A surface that sets charged arginines beside an exposed phenylalanine and a run of polar loop backbone poses a mixed chemical problem. A binder has to cover nonpolar patches while compensating the charged and polar groups that it strips of water. This site belonged to a soluble lytic murein transglycosylase-like protein from Nitrobacteraceae, and the binder was an antibody Fv.

Target sequence: MKRLISAVAIAAVMGTSLPAFGSDIRSIIDAAADAQGIPRALAHAVVKVESNYNCRLRGRAGERGIMQVKPATAREVGVTGNLFDCATGARAGMAYLRLAISRGGSGCAGVSLYQRGVYARPRCTAYGQKVMRAFAAMH

Starting heavy and light sequences: VH: QVQLVQSGAEVKKPGASVKVSCKAFGYTFTDYLIHWVRQAPGQGLEWVGWILPEDGGTNYAQKFQGRVTMTRDTSISTAYMELSRLRSDDTAVYYCAREDYTDDNSAYFAYWGQGTMVTVSS VL: DIQMTQSPSSVSASVGDRVTIACRASQSISNHLNWYQQRPGKAPQLLIYAASSLQSGVPSRFSGSGSGTDFTLTINSLQPEDFATYYCQQSYGPRATFGGGTKLEIK

Computed backbone of the complex, before any changes:
């Protein structure tokens, strides 16, 4: 009991200390993925396809940042702040990806909802195939 | 085509502020980030920050937080960088540069302004 | 922030020589590495983007290689106009950073 509590407390303290610095994008993505229970490799695959790790990217339809989240989508998942901030963009995008996976599963059809919208009928699209290929290359 | 034209040289005293302009030509100003990069005499390139002209969003190097302000006027396609509480080590040439992208969203600076010399002396 | 370490800080070479310049990132930046040439009194000019892609109008004697943390700019058969300072720059992080520069002096 004492040893488990002490070990958990030490790990929790170390696990909550600034593990995601502003310049360490990979750690930021990992933290956001872990917070949503998304496999890290899948999270990185979506980030690769959406922005190629470019936190500054502006999409043609108003998508913003590392996961190409629209402001309306960020509001839907309860994320406030600047979507061009790598951590904020990753947090919003992972929350939305969680919704997509919950509706369509973690394969092509569910991943495709990230682009199509989480209320669409799940269906494997070219987008989802591209993400799944990137995911396979990361495993 | 694409051209960035900067304001002229400035001479300032320590403690003052300077505002450098960068006017964009030959492209849709609101579609691309503008970066600011400085170079002290005989020194290397030092990144200052970027602005997204579309909504005025910015990101500054830690060293300049609290002293730099980047703005723009979209009606005249012009970006601005203001540096306050000037010191002698702020003496540099200040460049603006447009961020361009590859097809897979990697970024680079293909277009630079001519540079603006800012001299801070007593 | 991602530190970029560039070496050597200067090099002297003769016309016709082959020169290599190294750039190392403090963490993996994939291929998000650019090279610039700066002639005295001029703004930097893009040579290489995405580690190995040659910018339009740049002579083919320039080439870039590397990925991850280790990158190289190579100049084959140096010409008198190649007297300049060369900078690497990462575009991976939210904040760009430059290497310290390499001054190339032609003998």
């Amino acid at each position: 009991m004492k040893r488990l509590i002490s070990a958990v407390a030490i790990a929790a303290v170390m696990g909550t200390s600034l593990p995601a610095f502003g310049s360490d994008i990979r750690s930021i993505i990992d933290a956001a993925a872990d917070a949503q229970g998304i496999p890290r490799a899948l999270a990185h695959a979506v980030v690769k396809v959406e922005s190629n790790y470019n936190c500054r990217l502006r999409g043609r339809a108003g998508e913003r940042g590392i996961m190409q989240v629209k402001p309306a989508t960020a509001r839907e998942v309860g994320v406030t702040g600047n979507l061009f901030d790598c951590a904020t963009g990753a947090r919003a995008g992972m929350a939305y990806l969680r919704l997509a996976i919950s509706r369509g599963g973690s394969g092509c059809a569910g991943v495709s909802l990230y682009q199509r919208g989480v209320y669409a009928r799940p269906r494997c699209t070219a987008y989802g195939q591209k993400v799944m290929r990137a995911f396979a290359a990361m495993h | 085509q694409v051209q960035l034209v900067q304001s002229g040289a400035e001479v300032k005293k320590p403690g003052a502020s300077v505002k450098v302009s960068c006017k964009a030509f030959g492209y849709t100003f609101t579609d691309y980030l503008i970066h600011w990069v400085r170079q002290a005499p005989g020194q290397g390139l030092e990144w200052v920050g970027w602005i997204l002209p579309e909504d005025g969003g910015t990101n500054y190097a830690q060293k300049f937080q609290g002293r730099v302000t980047m703005t723009r006027d979209t009606s005249i396609s012009t970006a601005y960088m203001e540096l306050s509480r000037l010191r002698s080590d702020d003496t540099a040439v200040y460049y603006c540069a447009r961020e361009d992208y590859t097809d897979d969203n990697s970024a680079y600076f293909a277009y630079w302004g001519q540079g603006t010399m800012v001299t801070v002396s007593s | 922030d991602i530190q970029m370490t560039q070496s050597p800080s200067s090099v002297s070479a003769s016309v016709g020589d082959r020169v290599t310049i190294a750039c190392r990132a403090s963490q993996s930046i994939s291929n998000h590495l650019n090279w610039y040439q700066q002639r005295p009194g001029k703004a930097p000019q893009l040579l290489i983007y995405a580690a190995s892609s040659l910018q339009s109008g740049v002579p083919s004697r320039f080439s870039g290689s590397g990925s991850g943390t280790d990158f190289t700019l190579t100049i084959n058969s140096l010409q008198p106009e190649d007297f300049a300072t060369y900078y690497c720059q990462q575009s991976y992080g939210p904040r760009a950073t430059f290497g310290g520069g390499t001054k190339l002096e032609i003998k």

All structures were computed, so every effect on binding described here is a prediction and was never measured. Residues were numbered sequentially along each chain, without an antibody numbering scheme.

In the starting model, heavy L33, W50 and E99 gathered around target R56, while heavy D31, E54 and D55 paired with target R58 or R64. Heavy CDR-H3 and light CDR-L1 met the loop around target N52, and light CDR-L3 reached target I25, Y53, R56 and C86. Each design was compared with the parent sequence, meaning the best one up to that point.

The first design carried heavy L33→H in CDR-H1, and the predicted effect was neutral. Leucine had rested against target R56, and histidine did the same. The position apparently accepted a small polar ring in place of an aliphatic side chain, but nothing was gained and the parent sequence kept its leucine.

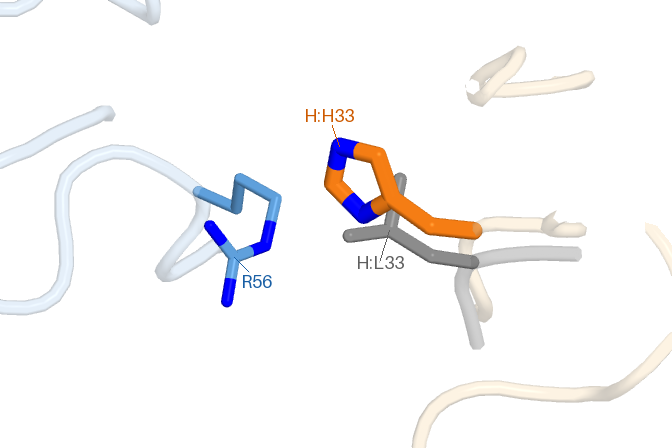
Heavy L33→H beside target R56, with the old side chain in gray, the new one in orange and the target in blue. Each close-up shows one of several predicted models, with close polar atoms joined by dashes; the text counts only contacts that most of the models share.

Heavy N105→H, in CDR-H3, was predicted to be harmless. Both residues lay against target S51 and L57 and used their backbone to hydrogen-bond to target N54, an interaction that needs no particular side chain. Light Q27 also picked up contact with target D24, without an overall advantage. The mutation was not carried forward.

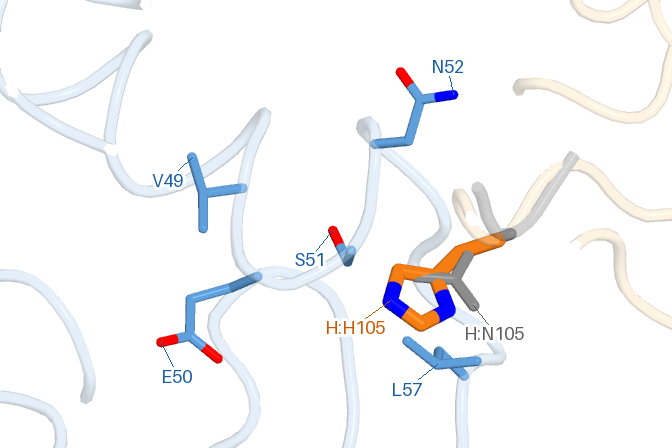
Heavy N105→H with target V49, E50, S51, N52 and L57.

With heavy D104→G, also in CDR-H3, predicted affinity fell sharply. Aspartate had hydrogen-bonded to target N52 through both its side chain and its backbone. The variant could not be placed reliably on the target, so its contacts were unknown. Glycine removes the carboxylate and gives a loop more freedom, and either change could have been responsible. D104 stayed.

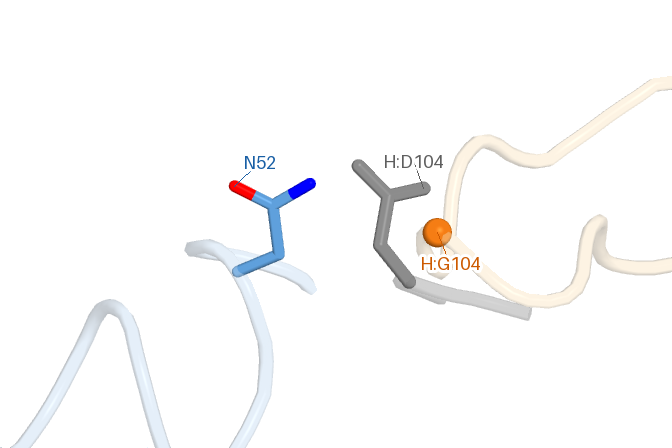
Heavy D104→G near target N52, with the variant laid onto the pose of the parent sequence.

Heavy E54→W, in CDR-H2, came out far behind in the prediction. Glutamate had lain along target R58 and formed a salt bridge with target R64, whereas the tryptophan design had no dependable bound arrangement. A bulky neutral ring probably made a poor substitute for a negative charge beside these arginines. The parent sequence was retained.

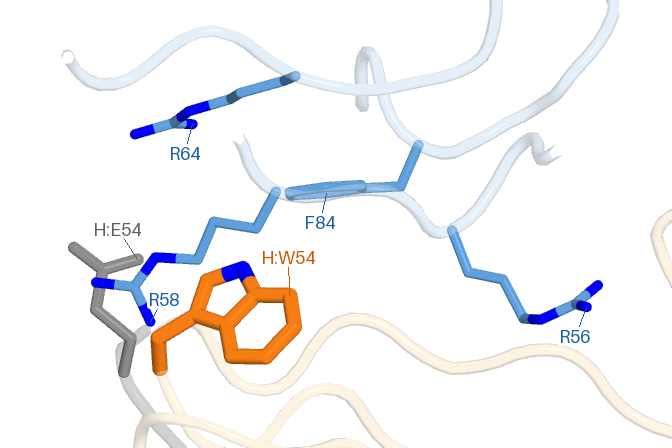
Heavy E54→W with target R56, R58, R64 and F84.

The next design placed light G93→I in CDR-L3, and the modelled interaction got much weaker. The glycine backbone had hydrogen-bonded to target R56. With isoleucine, the position of the antibody was too uncertain to assign contacts. A side chain branched so near the backbone may have crowded the site or disfavored the loop's shape, and it was dropped.

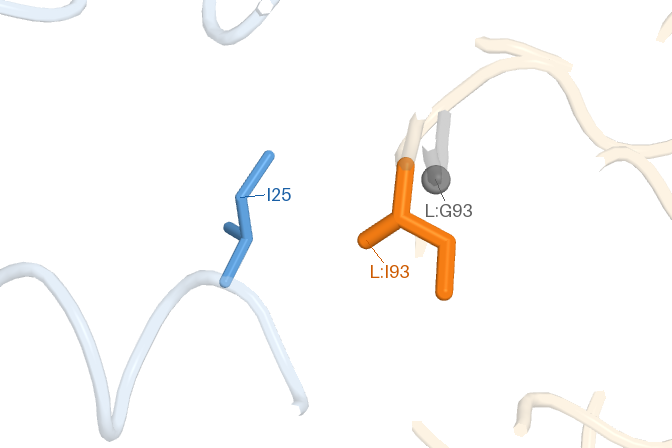
Light G93→I beside target I25.

For heavy G57→I/light P94→S, predicted affinity rose substantially. Heavy G57 in CDR-H2 had made no lasting target contact, while isoleucine reached the ring of target F84, a natural partner for a hydrocarbon side chain. In CDR-L3, light P94 had leaned on target C86, whereas serine only grazed target C55, R56, F84 and C86. Covering F84 was a plausible source of the gain, but replacing proline could also have relaxed the light loop, and neither mutation was tested alone. Both entered the parent sequence.

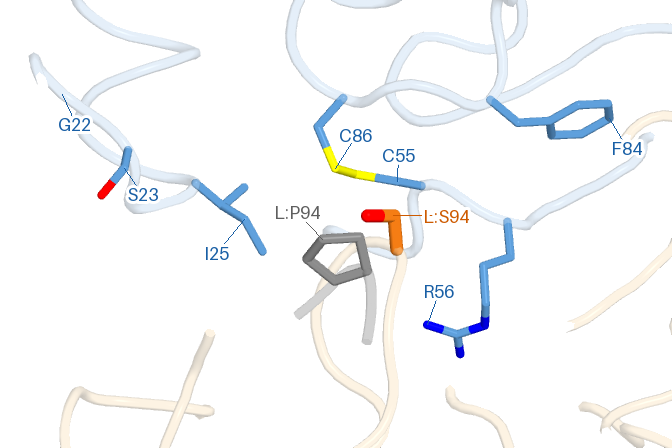
Light P94→S among target residues including I25, C55, R56, F84 and C86.

Heavy Y101→G, in CDR-H3, had a strongly negative predicted effect. In the new parent sequence, tyrosine sat against target L57, while glycine kept no consistent contact with the target. Losing the ring likely uncovered nonpolar surface and may also have loosened the loop. Tyrosine was kept.

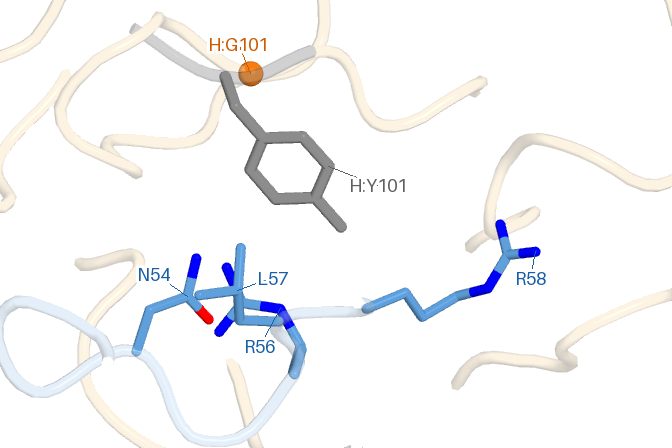
Heavy Y101→G with target N54, R56, L57 and R58.

Heavy E54→L/heavy E99→Y was predicted to be very harmful. In the parent sequence, heavy E54 formed a salt bridge with target R58, and heavy E99 in CDR-H3 lay against target R56 and paired with its charge. No trustworthy complex emerged for the variant. Removing acidic partners from an arginine-rich surface was a likely cause, although the cost could not be divided between the mutations. Neither was adopted.

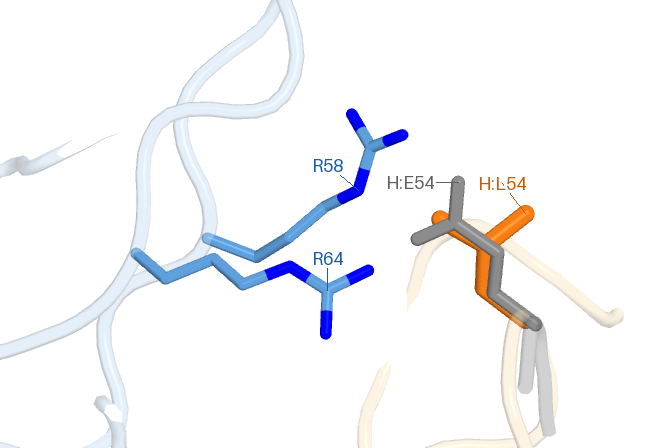
Heavy E54→L near target R58 and R64, with the variant superimposed on the pose of the parent sequence.

Light G93→M came out behind in the prediction. Glycine had made backbone-to-backbone hydrogen bonds with target Y53 and C55 in this parent sequence. Methionine lost these, kept the backbone bond to target R56 and settled against target I25 and C86. Elsewhere, heavy H35 gained contact with target R56 and light S94 bonded to the backbone of target F84, but light S91 lost its backbone bond to target R56. The added contacts apparently did not repay the disturbed backbone pairing. As with isoleucine, a side chain seemed to fit this loop poorly, so glycine remained.

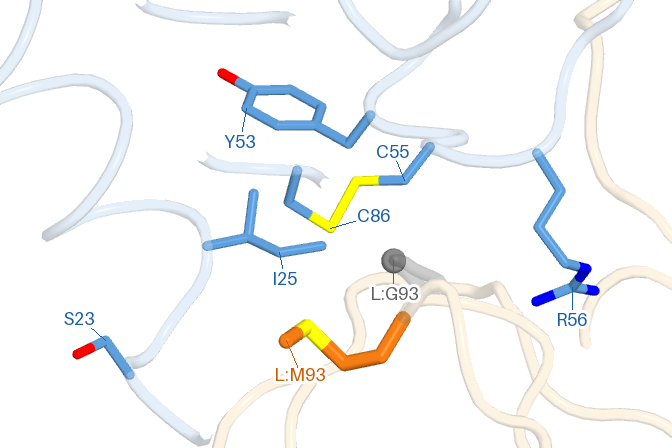
Light G93→M with target S23, I25, Y53, C55, R56 and C86.

Light H32→T, in CDR-L1, left predicted affinity about level. Histidine had covered target N52 and hydrogen-bonded to its backbone, while the shorter threonine hardly reached it. Light N31 gained a hydrogen bond to target N52, and the backbone bonds from heavy D104 to target N52 and from heavy N105 to target N54 disappeared. The contacts did not fully explain why this cost so little, though the polar network seemed able to rearrange. The parent sequence was unchanged.

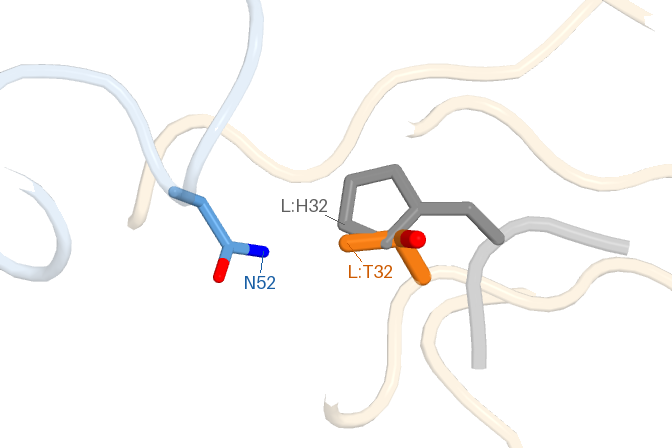
Light H32→T beside target N52.

With heavy E54→I/light S28→G, the modelled interaction became far weaker. Heavy E54 had supplied a salt bridge to target R58, whereas light S28 in CDR-L1 had only brushed target R26. The variant's placement was unreliable. Loss of the charge fitted the other designs that replaced heavy E54, but a contribution from the light mutation could not be excluded. Both were discarded.

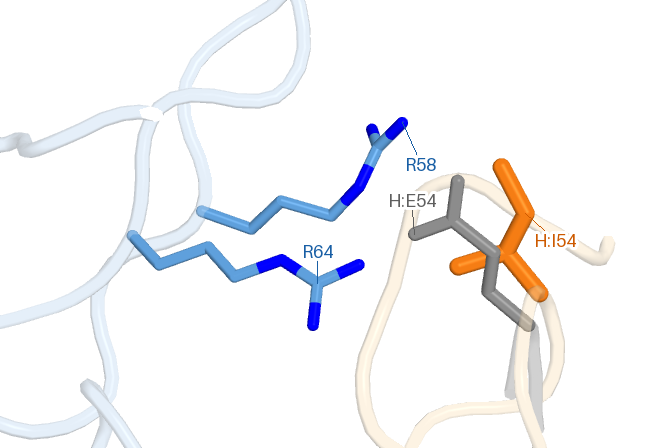
Heavy E54→I with target R58 and R64.

Heavy L33→F came out ahead in the prediction. Where leucine had contacted only target R56, phenylalanine reached both R56 and F84. Heavy H35 also gained contact with target R56, while light S91 lost its backbone bond to that residue. A phenyl ring can lie favorably against an arginine or another aromatic ring. Since the smaller, more polar histidine had earlier brought neither F84 contact nor a gain, nonpolar reach seemed the useful property. F33 joined the parent sequence.

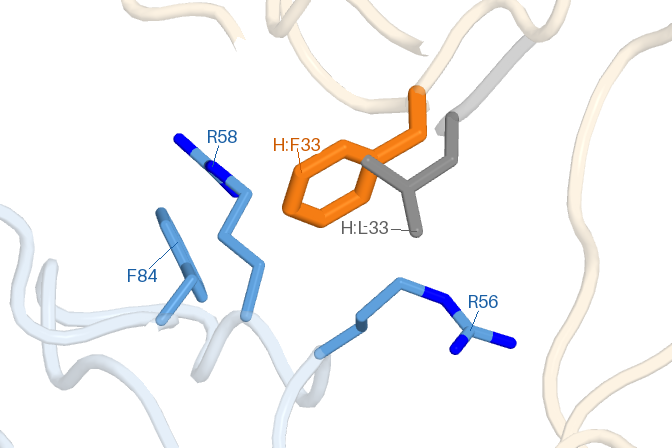
Heavy L33→F with target R56, R58 and F84.

Light S91→L, in CDR-L3, made predicted affinity fall steeply. Serine had only marginal contact with target N54 and R56, and leucine likewise just skimmed R56. The larger changes lay in the other chain: heavy H35 and Y101 lost their packing against target R56, and heavy Y101 lost its hydrogen bond to the backbone of target R58. The extra bulk may have displaced neighboring heavy residues. Serine was retained.

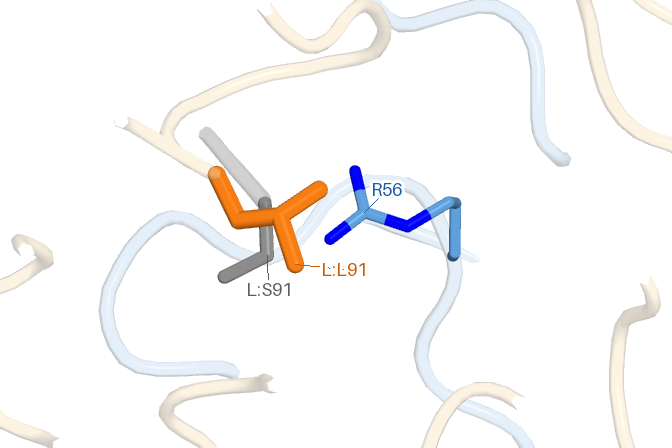
Light S91→L beside target R56.

At the adjacent position, light Y92→I was predicted to be helpful. Isoleucine preserved the contacts that tyrosine had made with target I25 and Y53, and its backbone added a hydrogen bond with the backbone of target C55. A compact aliphatic side chain appeared sufficient for this patch and may have let the main chains align better. The mutation was carried into the parent sequence.

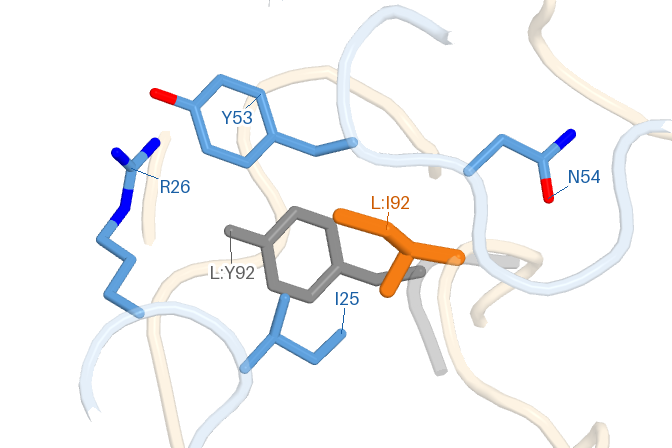
Light Y92→I with target I25, R26, Y53 and N54.

For heavy F33→S, the predicted effect was large and negative. Phenylalanine had rested on target F84 in this parent sequence, and serine found no stable target contact. Heavy E54 also lost its salt bridge with target R64, and heavy Y101 lost both its packing on target R58 and its bond to that residue's backbone. Read alongside leucine and histidine, this suggested that bulk here both contacted the target and supported nearby interactions. Phenylalanine stayed.

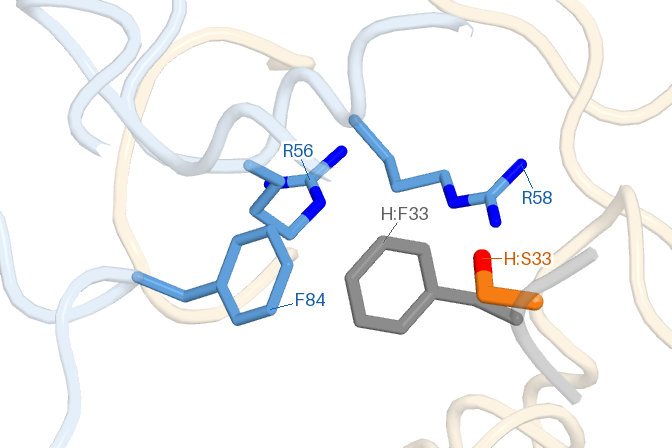
Heavy F33→S with target R56, R58 and F84.

The best design overall combined heavy L33→F/heavy G57→I/light Y92→I/light P94→S. It came out far ahead of the start in the prediction, and its interface was modelled with confidence.

Final sequence: VH: QVQLVQSGAEVKKPGASVKVSCKAFGYTFTDYFIHWVRQAPGQGLEWVGWILPEDGITNYAQKFQGRVTMTRDTSISTAYMELSRLRSDDTAVYYCAREDYTDDNSAYFAYWGQGTMVTVSS VL: DIQMTQSPSSVSASVGDRVTIACRASQSISNHLNWYQQRPGKAPQLLIYAASSLQSGVPSRFSGSGSGTDFTLTINSLQPEDFATYYCQQSIGSRATFGGGTKLEIK

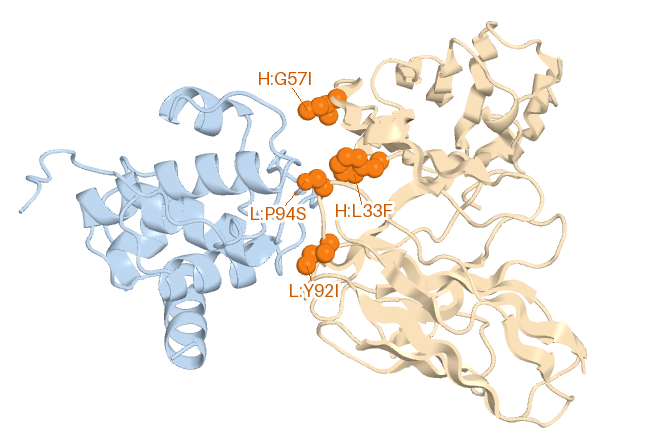
The whole final complex, with the target in pale blue, the binder in pale orange and the side chains that differ from the start as orange spheres.

Taken together, the predictions favored acidic partners for the target's arginines and nonpolar cover for its exposed phenylalanine. In the final model, heavy E99 paired with target R56, heavy E54 with target R58 and R64, and heavy D55 with target R64. Heavy F33, W50, L52 and I57 surrounded target F84, with phenylalanine the preferred residue among those tried at heavy 33. In CDR-H3, the predictions favored keeping aromatic heavy Y101 against target L57 and R58, and heavy D104 beside target N52.

On the light side, they favored a CDR-L3 able to hydrogen-bond with the target backbone: small S91, aliphatic I92 against target I25 and Y53, and G93. Light S94 bonded to the backbone of target F84 and C86, though it was only introduced together with heavy I57. Heavy 105 and light 32 each tolerated the one alternative tried. The changes to avoid, according to the predictions, were hydrophobic replacements for heavy E54, very small residues at heavy 33, 101 or 104, and added bulk at light 91 or 93.